Review of a nanobody against a bacterial EthD domain-containing protein

The surface this nanobody covers is mostly helical. One stretch runs from Glu18 through Asp21, His22 and Val26 to Leu30, and a second from Leu84 through Asp87, Leu88, Pro91 and Asp92 to Thr95. Glu36 is also helical, while Asp13, Leu14 and Thr34 lie in loops. Greasy patches therefore sit among several acidic side chains. The target is an EthD domain-containing protein from bacteria.

Target sequence: MIVVLGFYKRHPDLSWEEFSDHWRNVHGALLRDTPEPRKAIRRYVQHHLRPNPGFPGESLPFDGFSESWYDSVESRQELWALPLWRDLVIPDEQTFLDTAATRVSVLDSQYTVIGDPITIGGEVVSFF

Starting nanobody: QVQLVESGGGLVQAGGSLRLSCAASGRTFRIKVTGWFRQAPGKEREFVAAINLSDGSTYYADSVKGRFTISRDNAKNTVYLQMNSLKPEDTAVYYCAASHIDTLSDDPRFYPYWGQGTQVTVSS

Folding the sequences together gives this model.
Amino acid sequence: MIVVLGFYKRHPDLSWEEFSDHWRNVHGALLRDTPEPRKAIRRYVQHHLRPNPGFPGESLPFDGFSESWYDSVESRQELWALPLWRDLVIPDEQTFLDTAATRVSVLDSQYTVIGDPITIGGEVVSFF
Amino acid sequence: QVQLVESGGGLVQAGGSLRLSCAASGRTFRIKVTGWFRQAPGKEREFVAAINLSDGSTYYADSVKGRFTISRDNAKNTVYLQMNSLKPEDTAVYYCAASHIDTLSDDPRFYPYWGQGTQVTVSS
């Protein structure tokens, strides 16, 4: 199991609301409703980061980040090699993301310190 | 959000003509391609035609090429399907679909926005 974080800035032509709506309702639906990504991605969470002038502290320089769980690096590479991914998913991203600003990190480990453990399909999962 | 409403369906005799309209509303500036699909009872949904709203280029299924013409009126946010020389095999529910991706595609997965459909019935 690997966990990948993707950090995104919105496409410069979009408002934050347009970005958030498209990411949730168009891109999210594409991944959920298409068999290949739905099977390859074990868990997918979108974190929509609103600009926050009233909240103390500096914001991350992103409009959102995703958490994506895959069985392996190879499983993720196989998904990204599919024609569907290149011809539909990537062009979709280019319409709502500033793709040059995207940053990616792979989690080394994850610990639930307070709260309930993470589950996939009702099974508790551990990641290092 | 984008909303699509089809109109112009009905009953027509073989050899006749109909013009379908697809009116778009909402965030229409994001729409790059509009297409038509159709579904006959008990059959898979199939591609009919698509138009690029920017450059006016078109793509037709082989079964309708030469009989059907897709066109646009960007000022009205409306796309038309002129259907001539209609055959009983053209009987179906016709769906308007729109995409934010600048690709003339016959794959329905490229189209996130769909109308509710309009019935076309061609009698012998």

Binder residues are numbered sequentially along the chain shown, not by an antibody scheme. In the starting model, two of the binder's loops do the work. In CDR1, Arg27 packs against the target's Glu18 and forms a salt bridge with it, and Arg30 lies on Leu14. In CDR3, His100 touches His22 and Thr95 and hydrogen-bonds to Asp92, Ile101 sits on Pro91 and Asp92, Phe110 covers Asp87 and Leu88, and Pro112 and Tyr113 rest on Val26. Structures and binding outcomes here are all computed by a model, not measured, so whether any of these designs really binds is unknown.

1. Mutant 1 has histidine in place of Pro112, in CDR3. Computed binding goes down sharply, and the starting design stays the current lead. Pro112 packs on the target's Val26; the model cannot place His112 with confidence, so no new contact can be read. A likely reason is that a polar ring suits nonpolar Val26 less well than proline does.

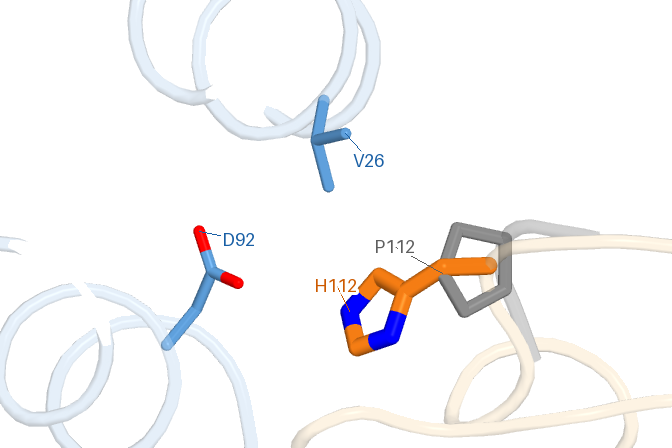
Histidine (orange) in place of Pro112 (gray), with target residues Val26 and Asp92 in blue. Only one of the repeated predictions is pictured each time, with dashes for its possible hydrogen bonds; the text follows the consensus of the predictions, so the two can differ.

2. Mutant 2 has tyrosine in place of Arg27, in CDR1. Computed binding hardly moves, and the lead is unchanged. Arg27 both packs on the target's Glu18 and pairs with its charge; Tyr27 keeps the packing but loses the salt bridge. Perhaps the broad aromatic side chain makes up for the missing charge.

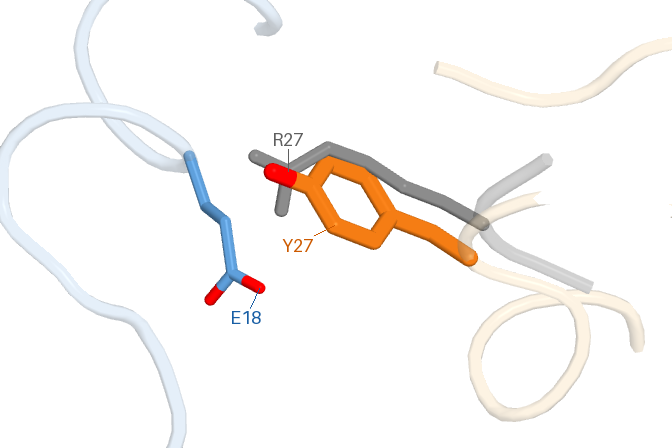
Tyrosine in place of Arg27, beside target residue Glu18.

3. Mutant 3 has valine in place of Phe110, in CDR3. The replacement is predicted to impair binding, and Phe110 stays in the lead. Phe110 spreads over the target's Asp87 and Leu88, whereas Val110 only grazes Leu88 and leaves Asp87 alone. Valine is smaller and has no ring, which probably leaves this patch poorly covered.

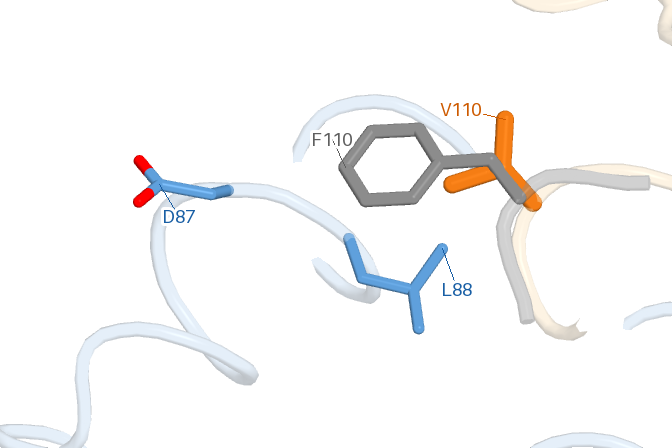
Valine in place of Phe110, with target residues Asp87 and Leu88.

4. Mutant 4 has serine in place of Arg30, in CDR1. It is predicted to destabilize the complex, so the lead keeps its arginine. Arg30 packs on the target's Leu14, and Ser30 makes no lasting contact with the target at all. Serine is probably too short to replace the arginine's coverage.

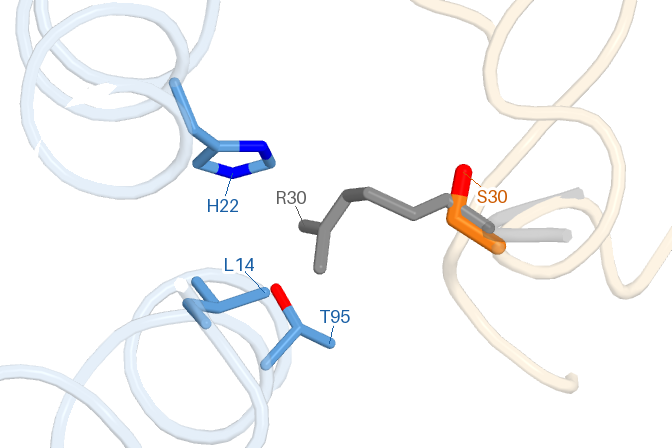
Serine in place of Arg30, with target residues Leu14, His22 and Thr95.

5. Mutant 5 pairs tyrosine in place of Phe29 with lysine in place of Arg30, both in CDR1. Computed binding goes down, and neither replacement is kept. Phe29 has no stable target contact in the lead, while Tyr29 gains a hydrogen bond to the target's Glu18. Lys30, however, gives up Leu14 and just brushes His22. Positive charge at position 30 seems not to be enough to hold the Leu14 contact, though the pair does not show which replacement costs more.

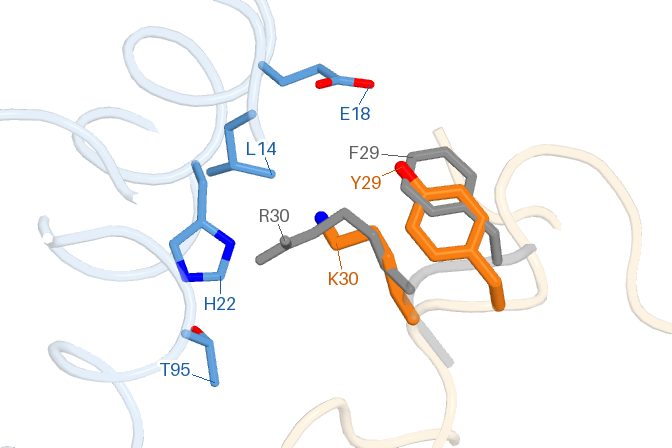
Tyrosine in place of Phe29 and lysine in place of Arg30, near target residues Leu14, Glu18, His22 and Thr95.

6. Mutant 6 has methionine in place of Phe29, in CDR1. No real change in binding is predicted, and the lead stands. Neither Phe29 nor Met29 holds a stable contact with the target. Exchanging one nonpolar side chain for another away from the contacts would be expected to matter little.

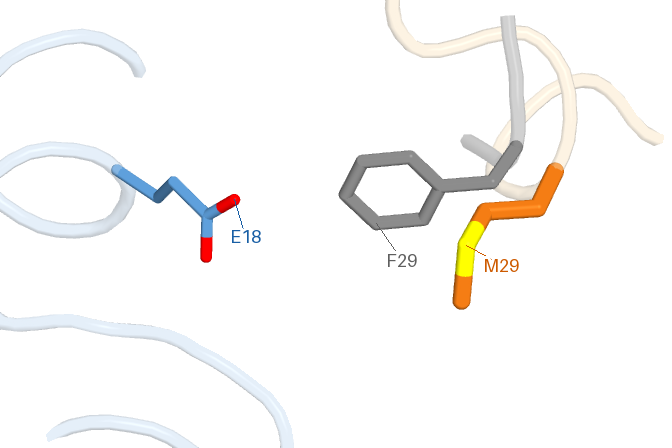
Methionine in place of Phe29, with target residue Glu18 nearby.

7. Mutant 7 combines phenylalanine in place of Arg30 with valine in place of Ile101, joining a CDR1 change to a CDR3 one. The pair is predicted to impair binding severely, and the lead does not change. In the lead, Arg30 covers the target's Leu14 and Ile101 packs on Pro91 and Asp92. Neither new side chain is placed reliably, so the contacts cannot explain the drop or divide it between the two.

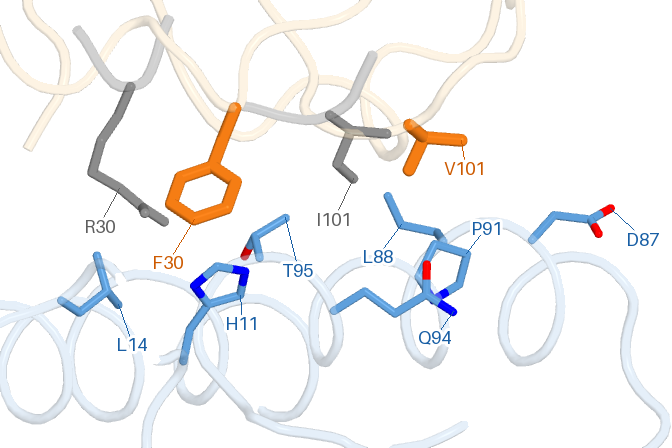
Phenylalanine in place of Arg30 and valine in place of Ile101, with target residues including Leu14, Leu88, Pro91 and Thr95.

8. Mutant 8 puts valine in place of Ile101 and methionine in place of Arg109, both in CDR3. Computed binding falls a long way, and both original residues stay. Ile101 packs on the target's Pro91 and Asp92, while Arg109 lightly touches Leu30, Thr34, Glu36, Leu84 and Leu88. The model gives no dependable position for either replacement. Methionine removes a positive charge close to acidic Glu36, which may contribute, but the two effects cannot be separated.

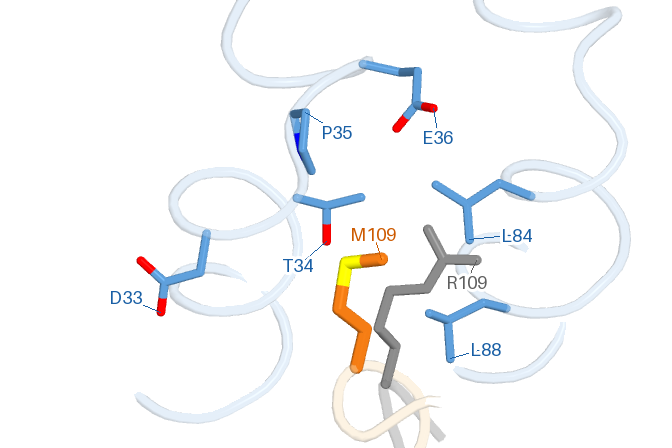
Methionine in place of Arg109, among target residues Thr34, Glu36, Leu84 and Leu88.

9. Mutant 9 brings in valine in place of Arg30 and tyrosine in place of Ile101. It is predicted to destabilize the complex strongly, leaving the lead as it was. The contacts at stake are Arg30 on the target's Leu14 and Ile101 on Pro91 and Asp92. Both new side chains are modelled too uncertainly to interpret. Tyrosine is much bulkier than isoleucine and may fit poorly at position 101, but valine at position 30 could equally be to blame.

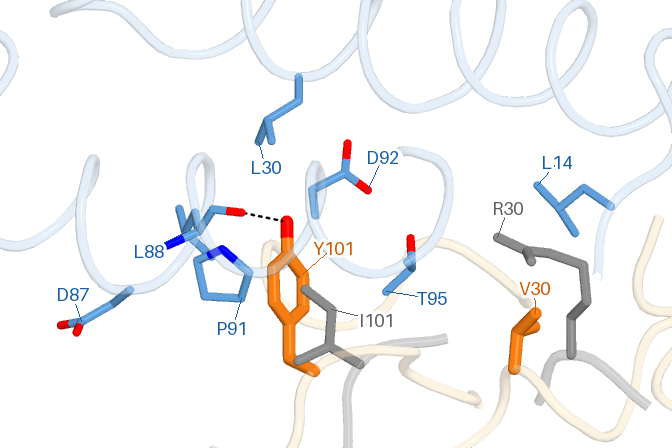
Valine in place of Arg30 and tyrosine in place of Ile101, with target residues including Leu14, Pro91, Asp92 and Thr95.

10. Mutant 10 carries glutamate in place of Phe29 and leucine in place of Phe110. A large loss of binding is predicted, and the lead keeps both phenylalanines. Phe29 has no stable partner on the target, but Phe110 covers Asp87 and Leu88. Neither replacement settles into a trustworthy position. Leucine is nonpolar but lacks the aromatic ring, which may matter on this patch; the glutamate's share remains unknown.

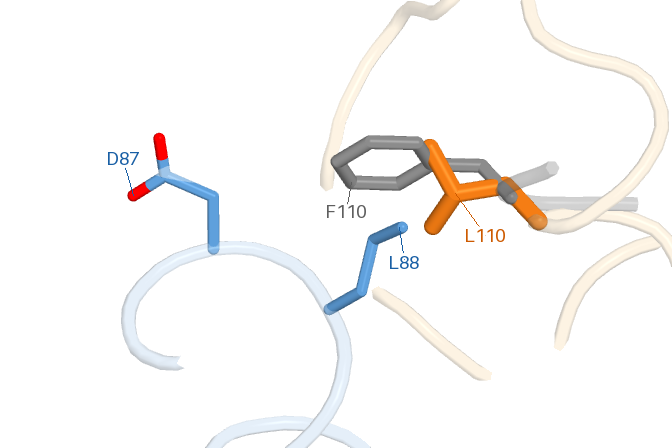
Leucine in place of Phe110, with target residues Asp87 and Leu88.

11. Mutant 11 has tyrosine in place of Phe29 and glycine in place of Ile101. Computed binding goes down steeply, and the lead is still the starting design. Ile101 rests on the target's Pro91 and Asp92, while Phe29 has no stable contact. The model is unsure where either new residue sits. Glycine has no side chain with which to cover Pro91, a plausible cause, although the tyrosine changes at the same time.

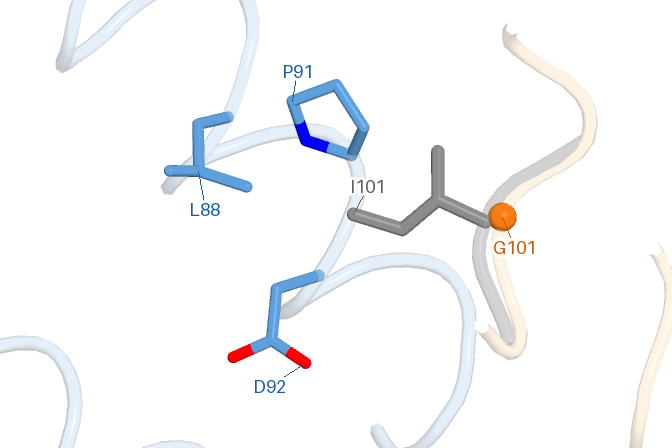
Glycine in place of Ile101, laid onto the earlier design's pose, with target residues Leu88, Pro91 and Asp92.

12. Mutant 12 has phenylalanine in place of Arg109, in CDR3. Binding is predicted to suffer badly, and Arg109 stays. The arginine makes only light contacts with the target's Leu30, Thr34, Glu36, Leu84 and Leu88, and Phe109 has no reliable modelled position. Those light touches alone do not account for so large a drop; losing the positive charge near Glu36 may be part of it.

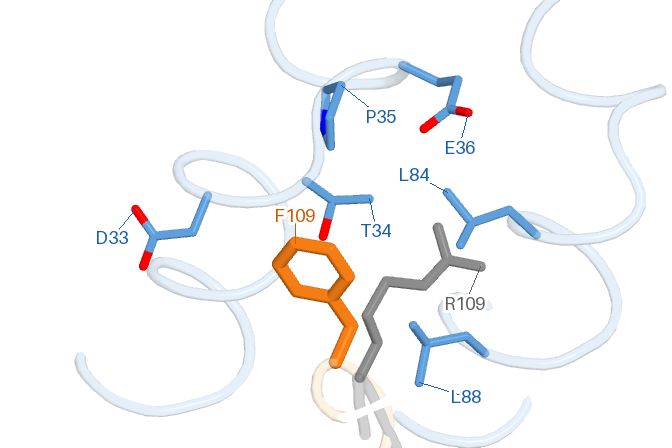
Phenylalanine in place of Arg109, near target residues Thr34, Glu36, Leu84 and Leu88.

13. Mutant 13 has lysine in place of Phe29 and leucine in place of Ile101. The pair is predicted to improve binding, and both replacements carry forward in a new current lead. Lys29 has no stable target contact, as was true of Phe29. Leu101 keeps the packing on the target's Pro91 but lets go of Asp92. Elsewhere, Arg109 gains a salt bridge with Glu36, while Arg27 loses its packing on Glu18. Leucine matches isoleucine in size and greasiness, which may be why the Pro91 contact survives, but the gain cannot be assigned to either replacement.

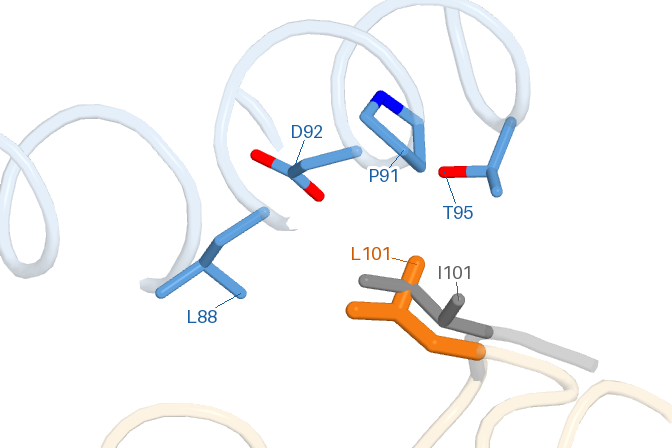
Leucine in place of Ile101, with target residues Leu88, Pro91, Asp92 and Thr95.

14. Mutant 14 adds glutamate in place of Pro108, in CDR3, to that lead. Computed binding stays about level, and the replacement is not kept. Neither Pro108 nor Glu108 has a stable contact with the target. The position seems to lie too far from the target for the new charge to matter much.

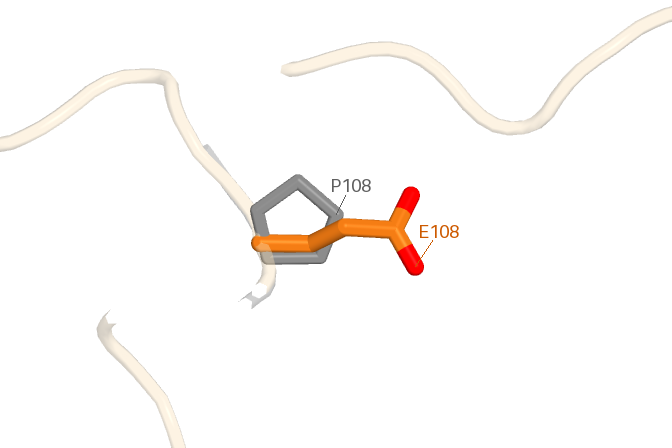
Glutamate in place of Pro108, with no target residue close enough to be drawn.

15. Mutant 15 has leucine in place of His100, in CDR3. The replacement is predicted to stabilize the complex, and it joins Lys29 and Leu101 in the current lead. His100 packs on the target's His22 and Thr95 and hydrogen-bonds to Asp92; Leu100 keeps only Thr95. Around it, Gln1 now packs on Glu18 and the side chain of Arg27 hydrogen-bonds to the backbone of Asp13, while Arg109 gives up its salt bridge with Glu36. A nonpolar side chain may simply suit this spot better, though the lost contacts at position 100 would not have foretold a gain.

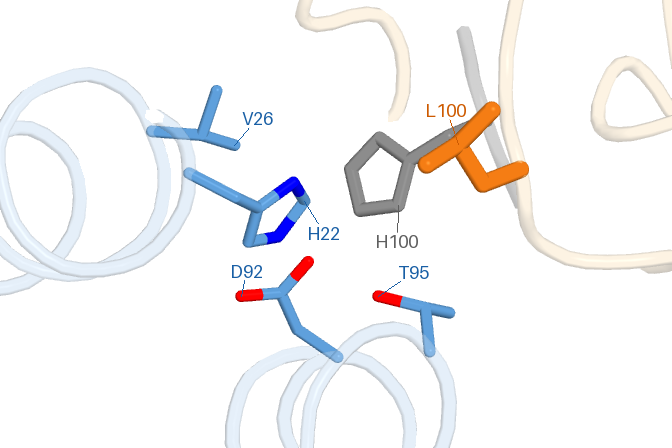
Leucine in place of His100, with target residues His22, Val26, Asp92 and Thr95.

16. Mutant 16 has isoleucine in place of Arg109 and asparagine in place of Phe110. Computed binding drops heavily, and the current lead is retained. There, Arg109 packs on the target's Thr34 and Leu84, and Phe110 on Asp87 and Leu88. Neither replacement can be positioned with confidence. The pair removes a charge and an aromatic ring together, and either loss could be responsible.

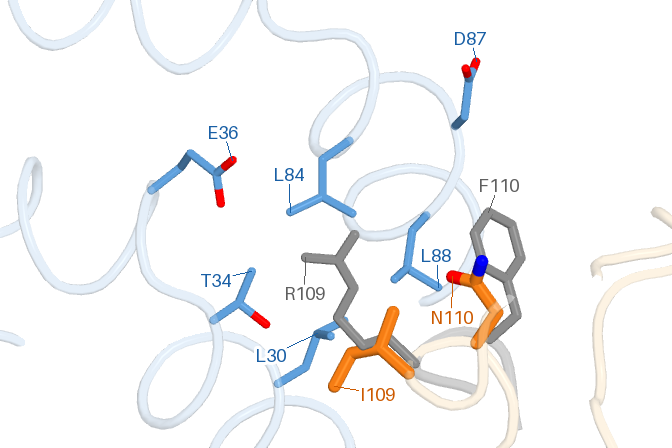
Isoleucine in place of Arg109 and asparagine in place of Phe110, laid onto the earlier design's pose, with target residues including Thr34, Leu84, Asp87 and Leu88.

The best design overall is therefore the one from mutant 15, which differs from the start by Lys29, Leu100 and Leu101. It is predicted to bind better than the starting design, with moderate confidence in the modelled interface.

Best design: QVQLVESGGGLVQAGGSLRLSCAASGRTKRIKVTGWFRQAPGKEREFVAAINLSDGSTYYADSVKGRFTISRDNAKNTVYLQMNSLKPEDTAVYYCAASLLDTLSDDPRFYPYWGQGTQVTVSS

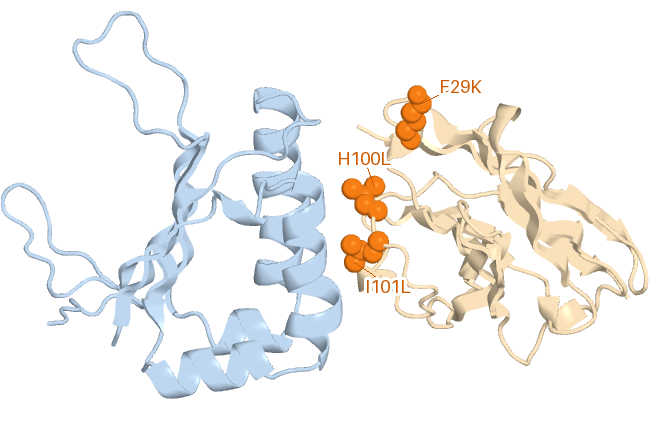
The whole final complex, with the target pale blue, the binder pale orange, and the side chains that differ from the start shown as orange spheres.

What this target wants from a binder, as far as the predictions go, is a greasy CDR3 surface flanked by arginines. Position 110 favors phenylalanine over Asp87 and Leu88: valine alone does worse, and leucine and asparagine appear only in pairs that fare much worse. Position 101 favors a midsized nonpolar side chain on Pro91. Leucine is in the best design, while valine, tyrosine and glycine all sit in failing pairs, so the case against each is suggestive. At position 100, leucine is favored over histidine despite making fewer direct contacts. At position 112, proline is favored on Val26, and histidine is best avoided.

Arginine is favored at position 109. Phenylalanine alone is strongly disfavored there, and methionine and isoleucine appear in poor pairs. Its salt bridge with Glu36 is absent from the best model, so that particular contact does not look essential. Arginine is also favored at position 30, against Leu14: serine alone is worse, and lysine, phenylalanine and valine occur only in losing pairs.

Other positions look more forgiving. Arginine and tyrosine are predicted to be about equal at position 27, beside Glu18, at least in the starting design. Position 29 accepts methionine without a change, and its lysine arrived together with Leu101, so its own value is unproven. Position 108 tolerates glutamate. The predictions favor protecting Phe110, Arg109, Arg30 and Pro112 first, and testing paired replacements singly before blaming or crediting either one.